Side-chain swaps in a nanobody against a bacterial monooxygenase

The target is antibiotic biosynthesis monooxygenase from the Terrabacteria group: MYGLHGRIVATPGGGDALVALLLEGADGLADMESCRLYVISRDLKDPDAAWITEVWTDRAAHDASLKDERVREVIRRARPLIASMSDSMELVPVGGKGL

The starting nanobody, numbered sequentially rather than by an antibody scheme, is: EVKLVESGGGLVQPGGSLRLSCAASGSDVAFLSMGWYRQTPGKQRDLVADIYIDGTIYYGDSVKGRFTISRDNTKNTVYLQMNSLKPEDTAVYYCYGMLPTYSLYWGQGTQVTVSS

This is the structural model for those sequences.
């Protein structure tokens, strides 16, 4: 399995709009069985920050999702709301509840 | 550390042309996508053009047919040829680069002013 985990900081005041777009993106993945987990979380200490946690069957499945036009369209709309996002953690999920 | 530097902005008359360049430095980073957004005061950045490493291109509706994006993957450089410029194209143009891991880098912006 392939895991991706990262913190996204919206532009000032943009946190709610960013989360809404990320959830729209998550809804577009609902029929994609290769996506095992896609969780959007708010940062309790910063209303403009969000966390994304993803688990995929493998790296290739994640990379293939980035060619999906629905995914690309959401990303294009989200970029203006993103003040910073660097160095997402790439992970090897080894198990756990909900997987 | 990855850094994006735009160049080529300036003042031009309506109907004129400009060519923007954006060069990435700081590593052998292979961006999944690069492109340009533009911003006028008090507004959110709007998509101008988006180009993927596989050659797929997307343009904002207001620039389609007038602007051409291209990229040199070997130099991590993206170009924007802007033709038939209109006063409505006046904005700060920001280059971006994004990795497959969603890491997103913005340039400092370059001013384009279209005025008679």
């Amino acid at each position: 399995m392939y895991g991706l985990h990262g913190r996204i900081v919206a532009t000032p005041g943009g946190g709610d709009a960013l989360v809404a777009l990320l959830l729209e993106g998550a809804d577009g993945l609902a029929d994609m069985e290769s996506c095992r987990l896609y969780v959007i979380s708010r940062d309790l200490k910063d209303p403009d920050a969000a966390w994304i946690t993803e688990v995929w069957t493998d790296r290739a499945a994640h990379d293939a999702s980035l060619k999906d036009e629905r995914v690309r369209e959401v990303i294009r709309r989200a970029r203006p709301l993103i003040a910073s996002m660097s160095d997402s953690m790439e992970l090897v999920p080894v198990g756990g509840k909900g997987l | 550390e990855v850094k994006l530097v735009e160049s080529g902005g300036g003042l031009v008359q309506p109907g004129g042309s400009l060519r923007l360049s954006c060069a990435a430095s700081g590593s052998d980073v292979a961006f999944l996508s690069m492109g340009w957004y533009r911003q006028t005061p008090g507004k959110q950045r709007d998509l101008v053009a988006d180009i993927y490493i596989d050659g797929t291109i997307y343009y904002g509706d207001s620039v389609k047919g007038r602007f051409t994006i291209s990229r040199d993957n070997t130099k991590n450089t993206v170009y924007l040829q802007m033709n038939s410029l209109k006063p409505e194209d006046t904005a700060v143009y920001y280059c971006y680069g994004m990795l497959p891991t969603y890491s997103l880098y913005w340039g400092q912006g370059t001013q384009v002013t279209v005025s008679s």

All structures and binding changes here are computed, not measured in the lab.

Does Ser33Asn + Tyr58Trp in the binder sacrifice predicted binding strength? Yes, strength is sacrificed, so the starting sequence remains the working design. Binder Ser33 hydrogen-bonds to target Arg79, whereas Asn33 finds no steady partner. Trp58 lies against target Arg76, as the tyrosine does. The missing bond may explain the loss, but either swap could be responsible.

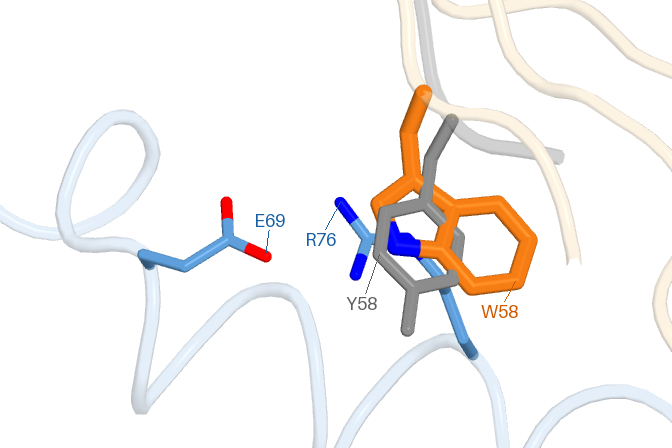
Tyr58Trp near target Glu69 and Arg76, with the old side chain gray, the new one orange and target residues blue. The close-ups each come from a single predicted structure, whose polar contacts are dashed; the text follows the consensus of the predictions, so the two can differ.

Is Tyr58Arg expected to compromise binding? Yes, severely. Binder Tyr58 rests on target Arg76, but the mutant cannot be placed reliably on the target. A plausible cause is repulsion between the new arginine and the target helix bearing Arg72, Arg76 and Arg79.

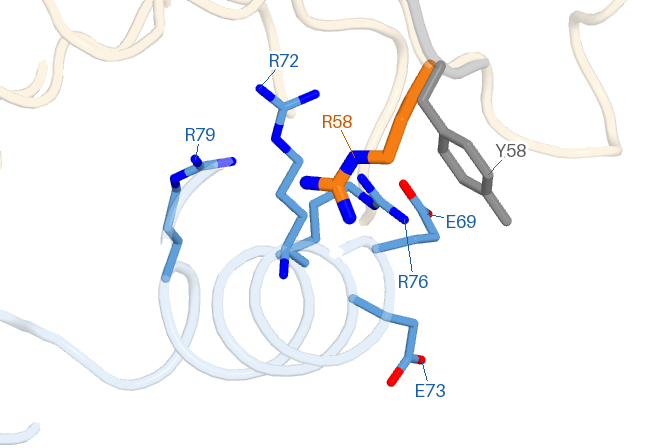
Tyr58Arg laid onto the earlier design's pose, near target Arg72, Arg76 and Arg79.

Is Tyr96Pro + Met98Ala a gain, a loss or neutral for predicted binding? A large loss. Binder Tyr96 touches and hydrogen-bonds to target Arg79, and binder Met98 meets target Ile75. With both replaced, no trustworthy pose emerges. Lost contacts could be the cause, as could backbone distortion by proline.

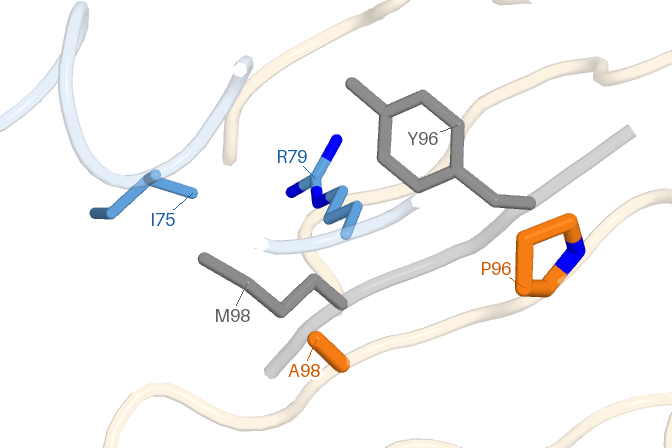
Tyr96Pro + Met98Ala beside target Ile75 and Arg79.

Is the Pro100Arg mutant predicted to be a stronger binder? Yes, stronger, and it becomes the working design. Pro100, in the binder's CDR3 loop, only grazes the target. Arg100 forms salt bridges with target Asp63 and Glu90. These probably outweigh both its closeness to the positive target Arg59 and a lost bridge between binder Asp50 and target Arg76.

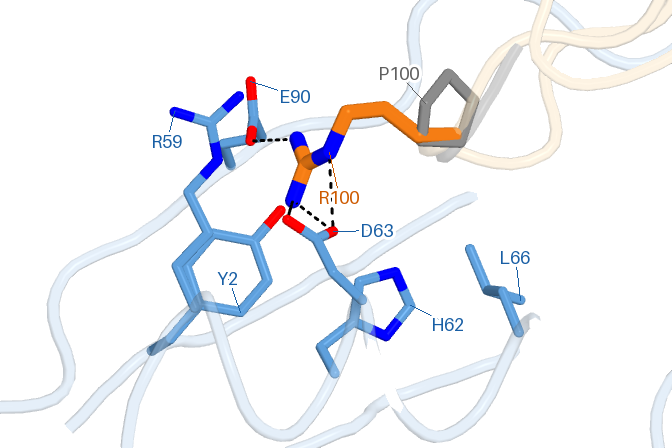
Pro100Arg among target Arg59, Asp63 and Glu90.

Is modelled binding better after Val29Gly + Ile57Thr + Ser103Asp, or not? Better, yes, and all three carry forward. Binder positions 29 and 57 make no lasting contact before or after. Where Ser103 brushes the target, Asp103 settles against target Met85, Ser86 and Ser88, hydrogen-bonding to the Asp87 and Ser88 backbone and the Ser88 side chain. A carboxylate suits such amide and hydroxyl donors, though this mutant does not isolate its effect.

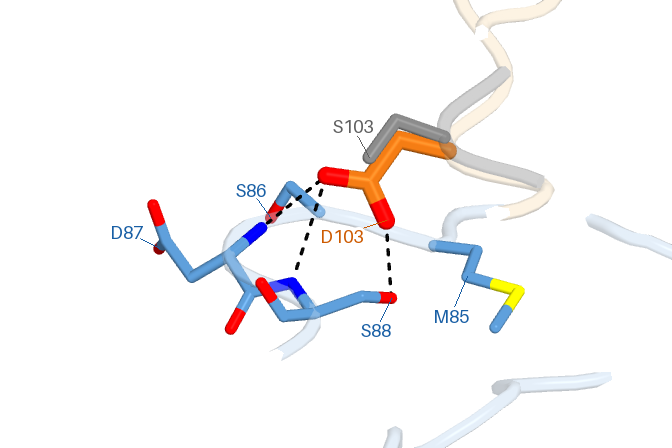
Ser103Asp beside target Met85, Ser86, Asp87 and Ser88.

What happens to predicted binding with Tyr58Lys + Arg100Pro + Asp103Ser? It decreases sharply. Binder Pro100 gives up the bridges to target Asp63 and Glu90, and Ser103 keeps only a bond to the target's Asp87 backbone. Lys58 still meets target Arg76, but brings a like charge. All three may contribute.

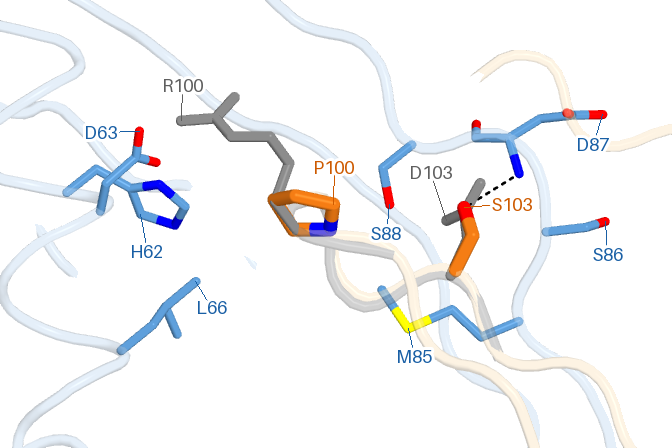
Arg100Pro + Asp103Ser near target Asp63, Asp87 and Ser88.

Does Tyr96Gln + Arg100Phe cost binding strength in the prediction? Yes, a great deal. Binder Gln96 keeps the tyrosine's kinds of contact with target Arg79. Phe100 leans on target Asp63 and Leu66 but cannot form salt bridges, suggesting that bulk is no substitute for charge. Binder Tyr37 also loses contacts with target Arg76, Arg79 and Pro80, so the damage may be shared.

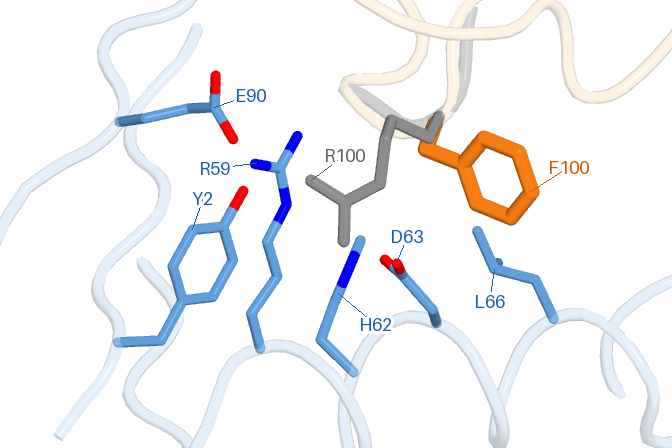
Arg100Phe near target Asp63, Leu66 and Glu90.

Does Asp50Glu + Tyr102Gly compromise modelled binding? It doesn't; it strengthens it, and both swaps join the working design. Binder Glu50 retains the bridges to target Arg76 and Arg79. Gly102 surrenders the tyrosine's extensive packing and its hydrogen bonds to target Glu54 and His62, while binder Tyr105 gains contact with target Ser86. The contacts do not explain this improvement.

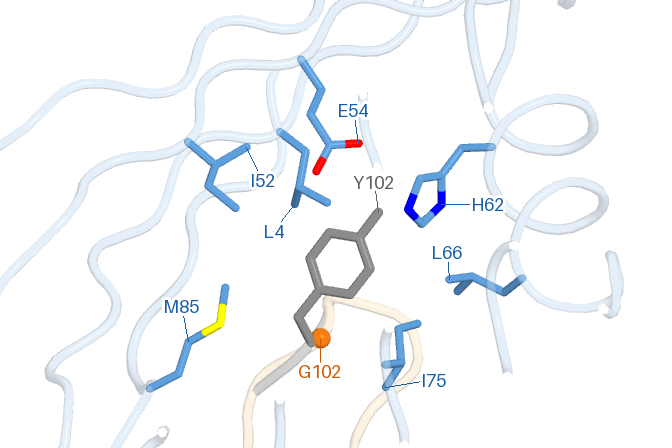
Tyr102Gly among target Leu4, Glu54, His62 and Met85.

Does Asp103Ser alone count as a predicted gain, a loss or neutral? A loss. Binder Ser103 still hydrogen-bonds to the target's loop, but lacks aspartate's packing against target Met85, Ser86 and Ser88 and its bond to the Ser88 side chain. This isolates a preference for aspartate, probably reflecting its closer fit.

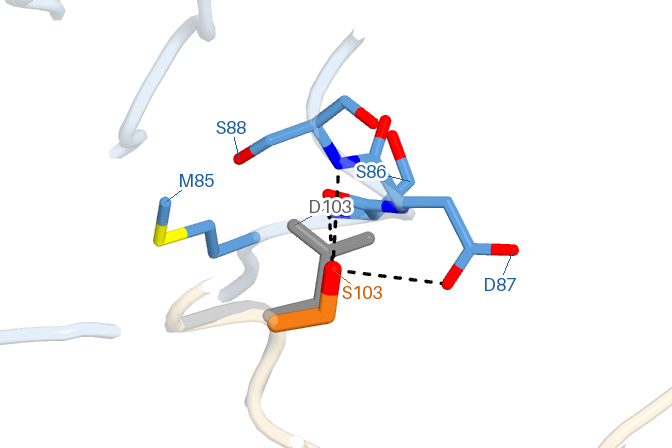
Asp103Ser beside target Met85, Ser86, Asp87 and Ser88.

Is Ser33Tyr + Asp103Leu expected to make a stronger binder? No, a far weaker one, with no dependable pose. Leucine cannot reproduce binder Asp103's side-chain hydrogen bonds to the target's loop, and tyrosine may crowd the spot where binder Ser33 skims target Arg79. Their effects cannot be separated.

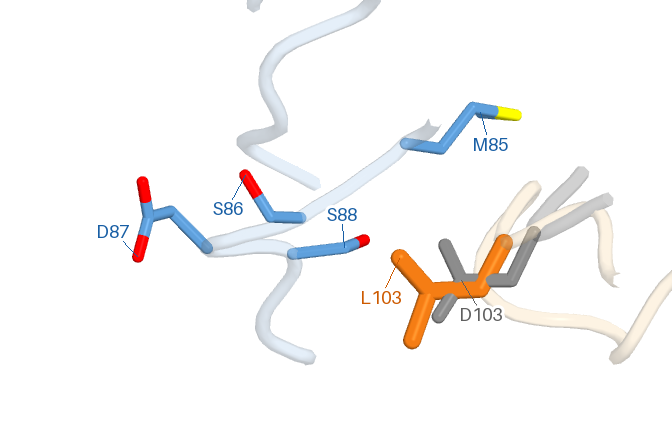
Asp103Leu with target Met85, Ser86, Asp87 and Ser88.

Is computed binding better after Tyr52Lys, or not? It is much worse. Binder Lys52 lies against target Arg72, as Tyr52 does, but puts positive charge near both Arg72 and Arg79. Binder Tyr37 also loses its hydrogen bond to target Arg79. Repulsion is the likely explanation.

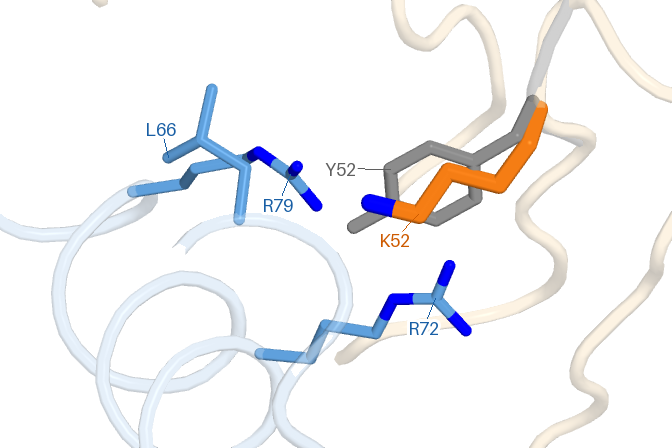
Tyr52Lys near target Leu66, Arg72 and Arg79.

What is predicted to happen on introducing Ser33Glu + Tyr52Trp + Tyr105Lys? Binding decreases. The new contacts look attractive: binder Glu33 bridges to target Arg72 and Arg79, Trp52 extends the ring contact to target Leu66 and Lys67, and Lys105 trades target Ser86 for a bridge to Asp87. However, binder Leu32, Tyr37 and Glu50 each lose an interaction, so the additions may disturb the existing fit.

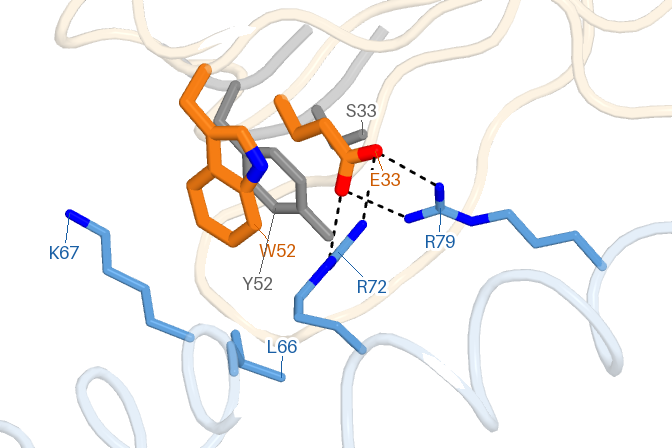
Ser33Glu + Tyr52Trp near target Leu66, Lys67, Arg72 and Arg79.

Does Arg100Pro + Gly102Ala + Tyr105Pro sacrifice modelled strength? Yes, heavily. Binder Pro100 forfeits the bridges to target Asp63 and Glu90, and Pro105 leaves target Ser86, although Ala102 picks up target Leu66. Binder Tyr37 and Tyr96 both lose hydrogen bonds to target Arg79, perhaps because the prolines reshape CDR3.

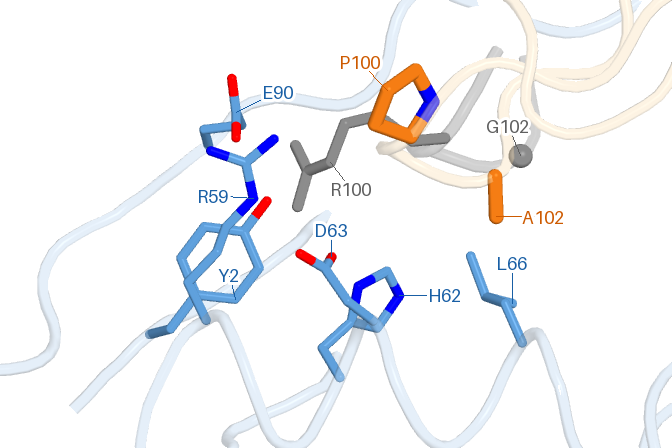
Arg100Pro + Gly102Ala near target Asp63, Leu66 and Glu90.

Does Glu50Asp + Met98Gln compromise predicted binding? No, it stays about the same, and the working design is kept. Either acid at binder position 50 bridges to target Arg76 and Arg79. Gln98 hydrogen-bonds to target Arg79, which Met98 only brushes, without evident net benefit.

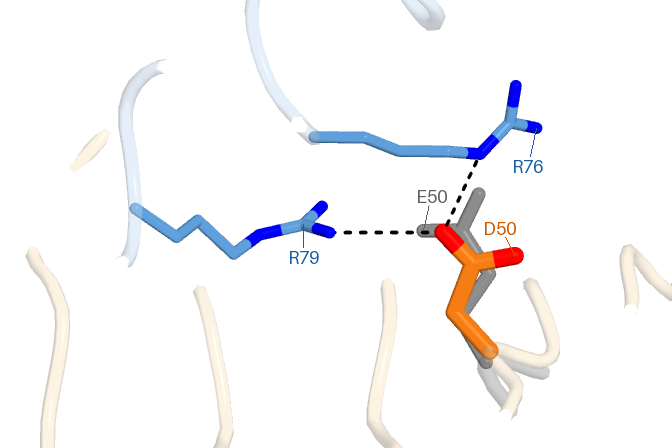
Glu50Asp beside target Arg76 and Arg79.

Gain, loss or neutral: what is predicted for Ser33Phe + Tyr58Phe? A large loss. Binder Phe33 reaches target Leu66, while the ring at 58 moves from target Arg76 to Lys67 and Arg72. Binder Glu50 likewise leaves target Arg76 for Arg72. A loosened hold on Arg76 may be the cost, though neither swap is isolated.

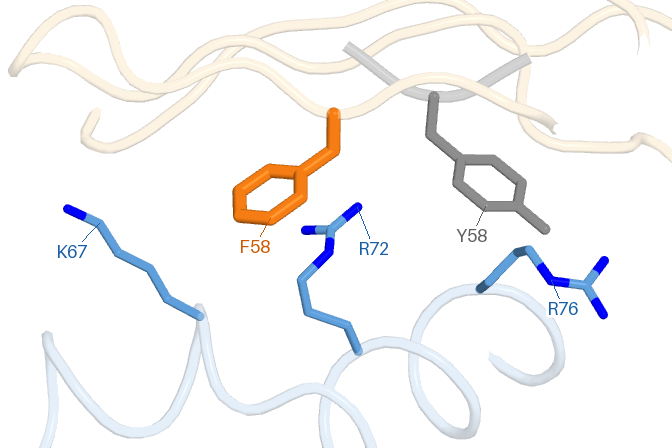
Tyr58Phe near target Lys67, Arg72 and Arg76.

What happens to computed binding with Leu104Asp? It falls steeply. Binder Leu104 nestles against target Arg79 and Ile82 and pairs its backbone with that of target Met85. Asp104 exchanges these contacts for a bridge to Arg79, and the pose shifts. Nonpolar packing and backbone pairing appear to matter more here than complementary charge.

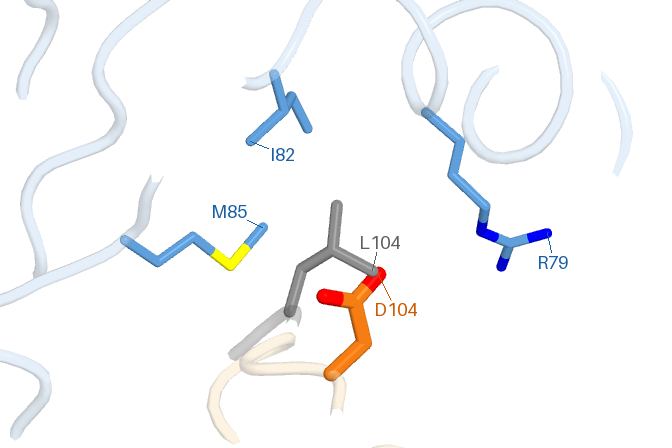
Leu104Asp beside target Arg79, Ile82 and Met85.

The best design carries Val29Gly + Asp50Glu + Ile57Thr + Pro100Arg + Tyr102Gly + Ser103Asp. Its interface is confidently modelled, and it is predicted to bind far better than the start: EVKLVESGGGLVQPGGSLRLSCAASGSDGAFLSMGWYRQTPGKQRDLVAEIYIDGTTYYGDSVKGRFTISRDNTKNTVYLQMNSLKPEDTAVYYCYGMLRTGDLYWGQGTQVTVSS

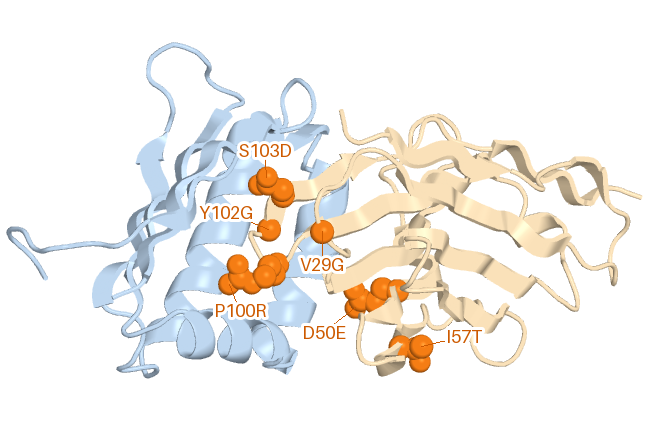
The final complex, with the target pale blue, the binder pale orange and changed side chains as orange spheres.

Against this target, the predictions favor a CDR3 with arginine at 100 to reach target Asp63 and Glu90, aspartate at 103 to engage the loop around target Ser88, and leucine at 104 to cover target Arg79 and Ile82. A large side chain at binder position 102 appears unnecessary.

Facing the target's Arg72, Arg76 and Arg79, the favored design has an acid at binder position 50, where either length seems acceptable, and tyrosines at 52, 58 and 96. The binder's framework residues Tyr37, Leu47 and Trp106 also contact this helix, though no mutant tests them.

The predictions disfavor positive charge at binder positions 52 and 58 and an acid at 104. Larger residues at 33 and prolines introduced into CDR3 also fare poorly, though only tested alongside other swaps. A new salt bridge seems to be a poor trade when it displaces established packing.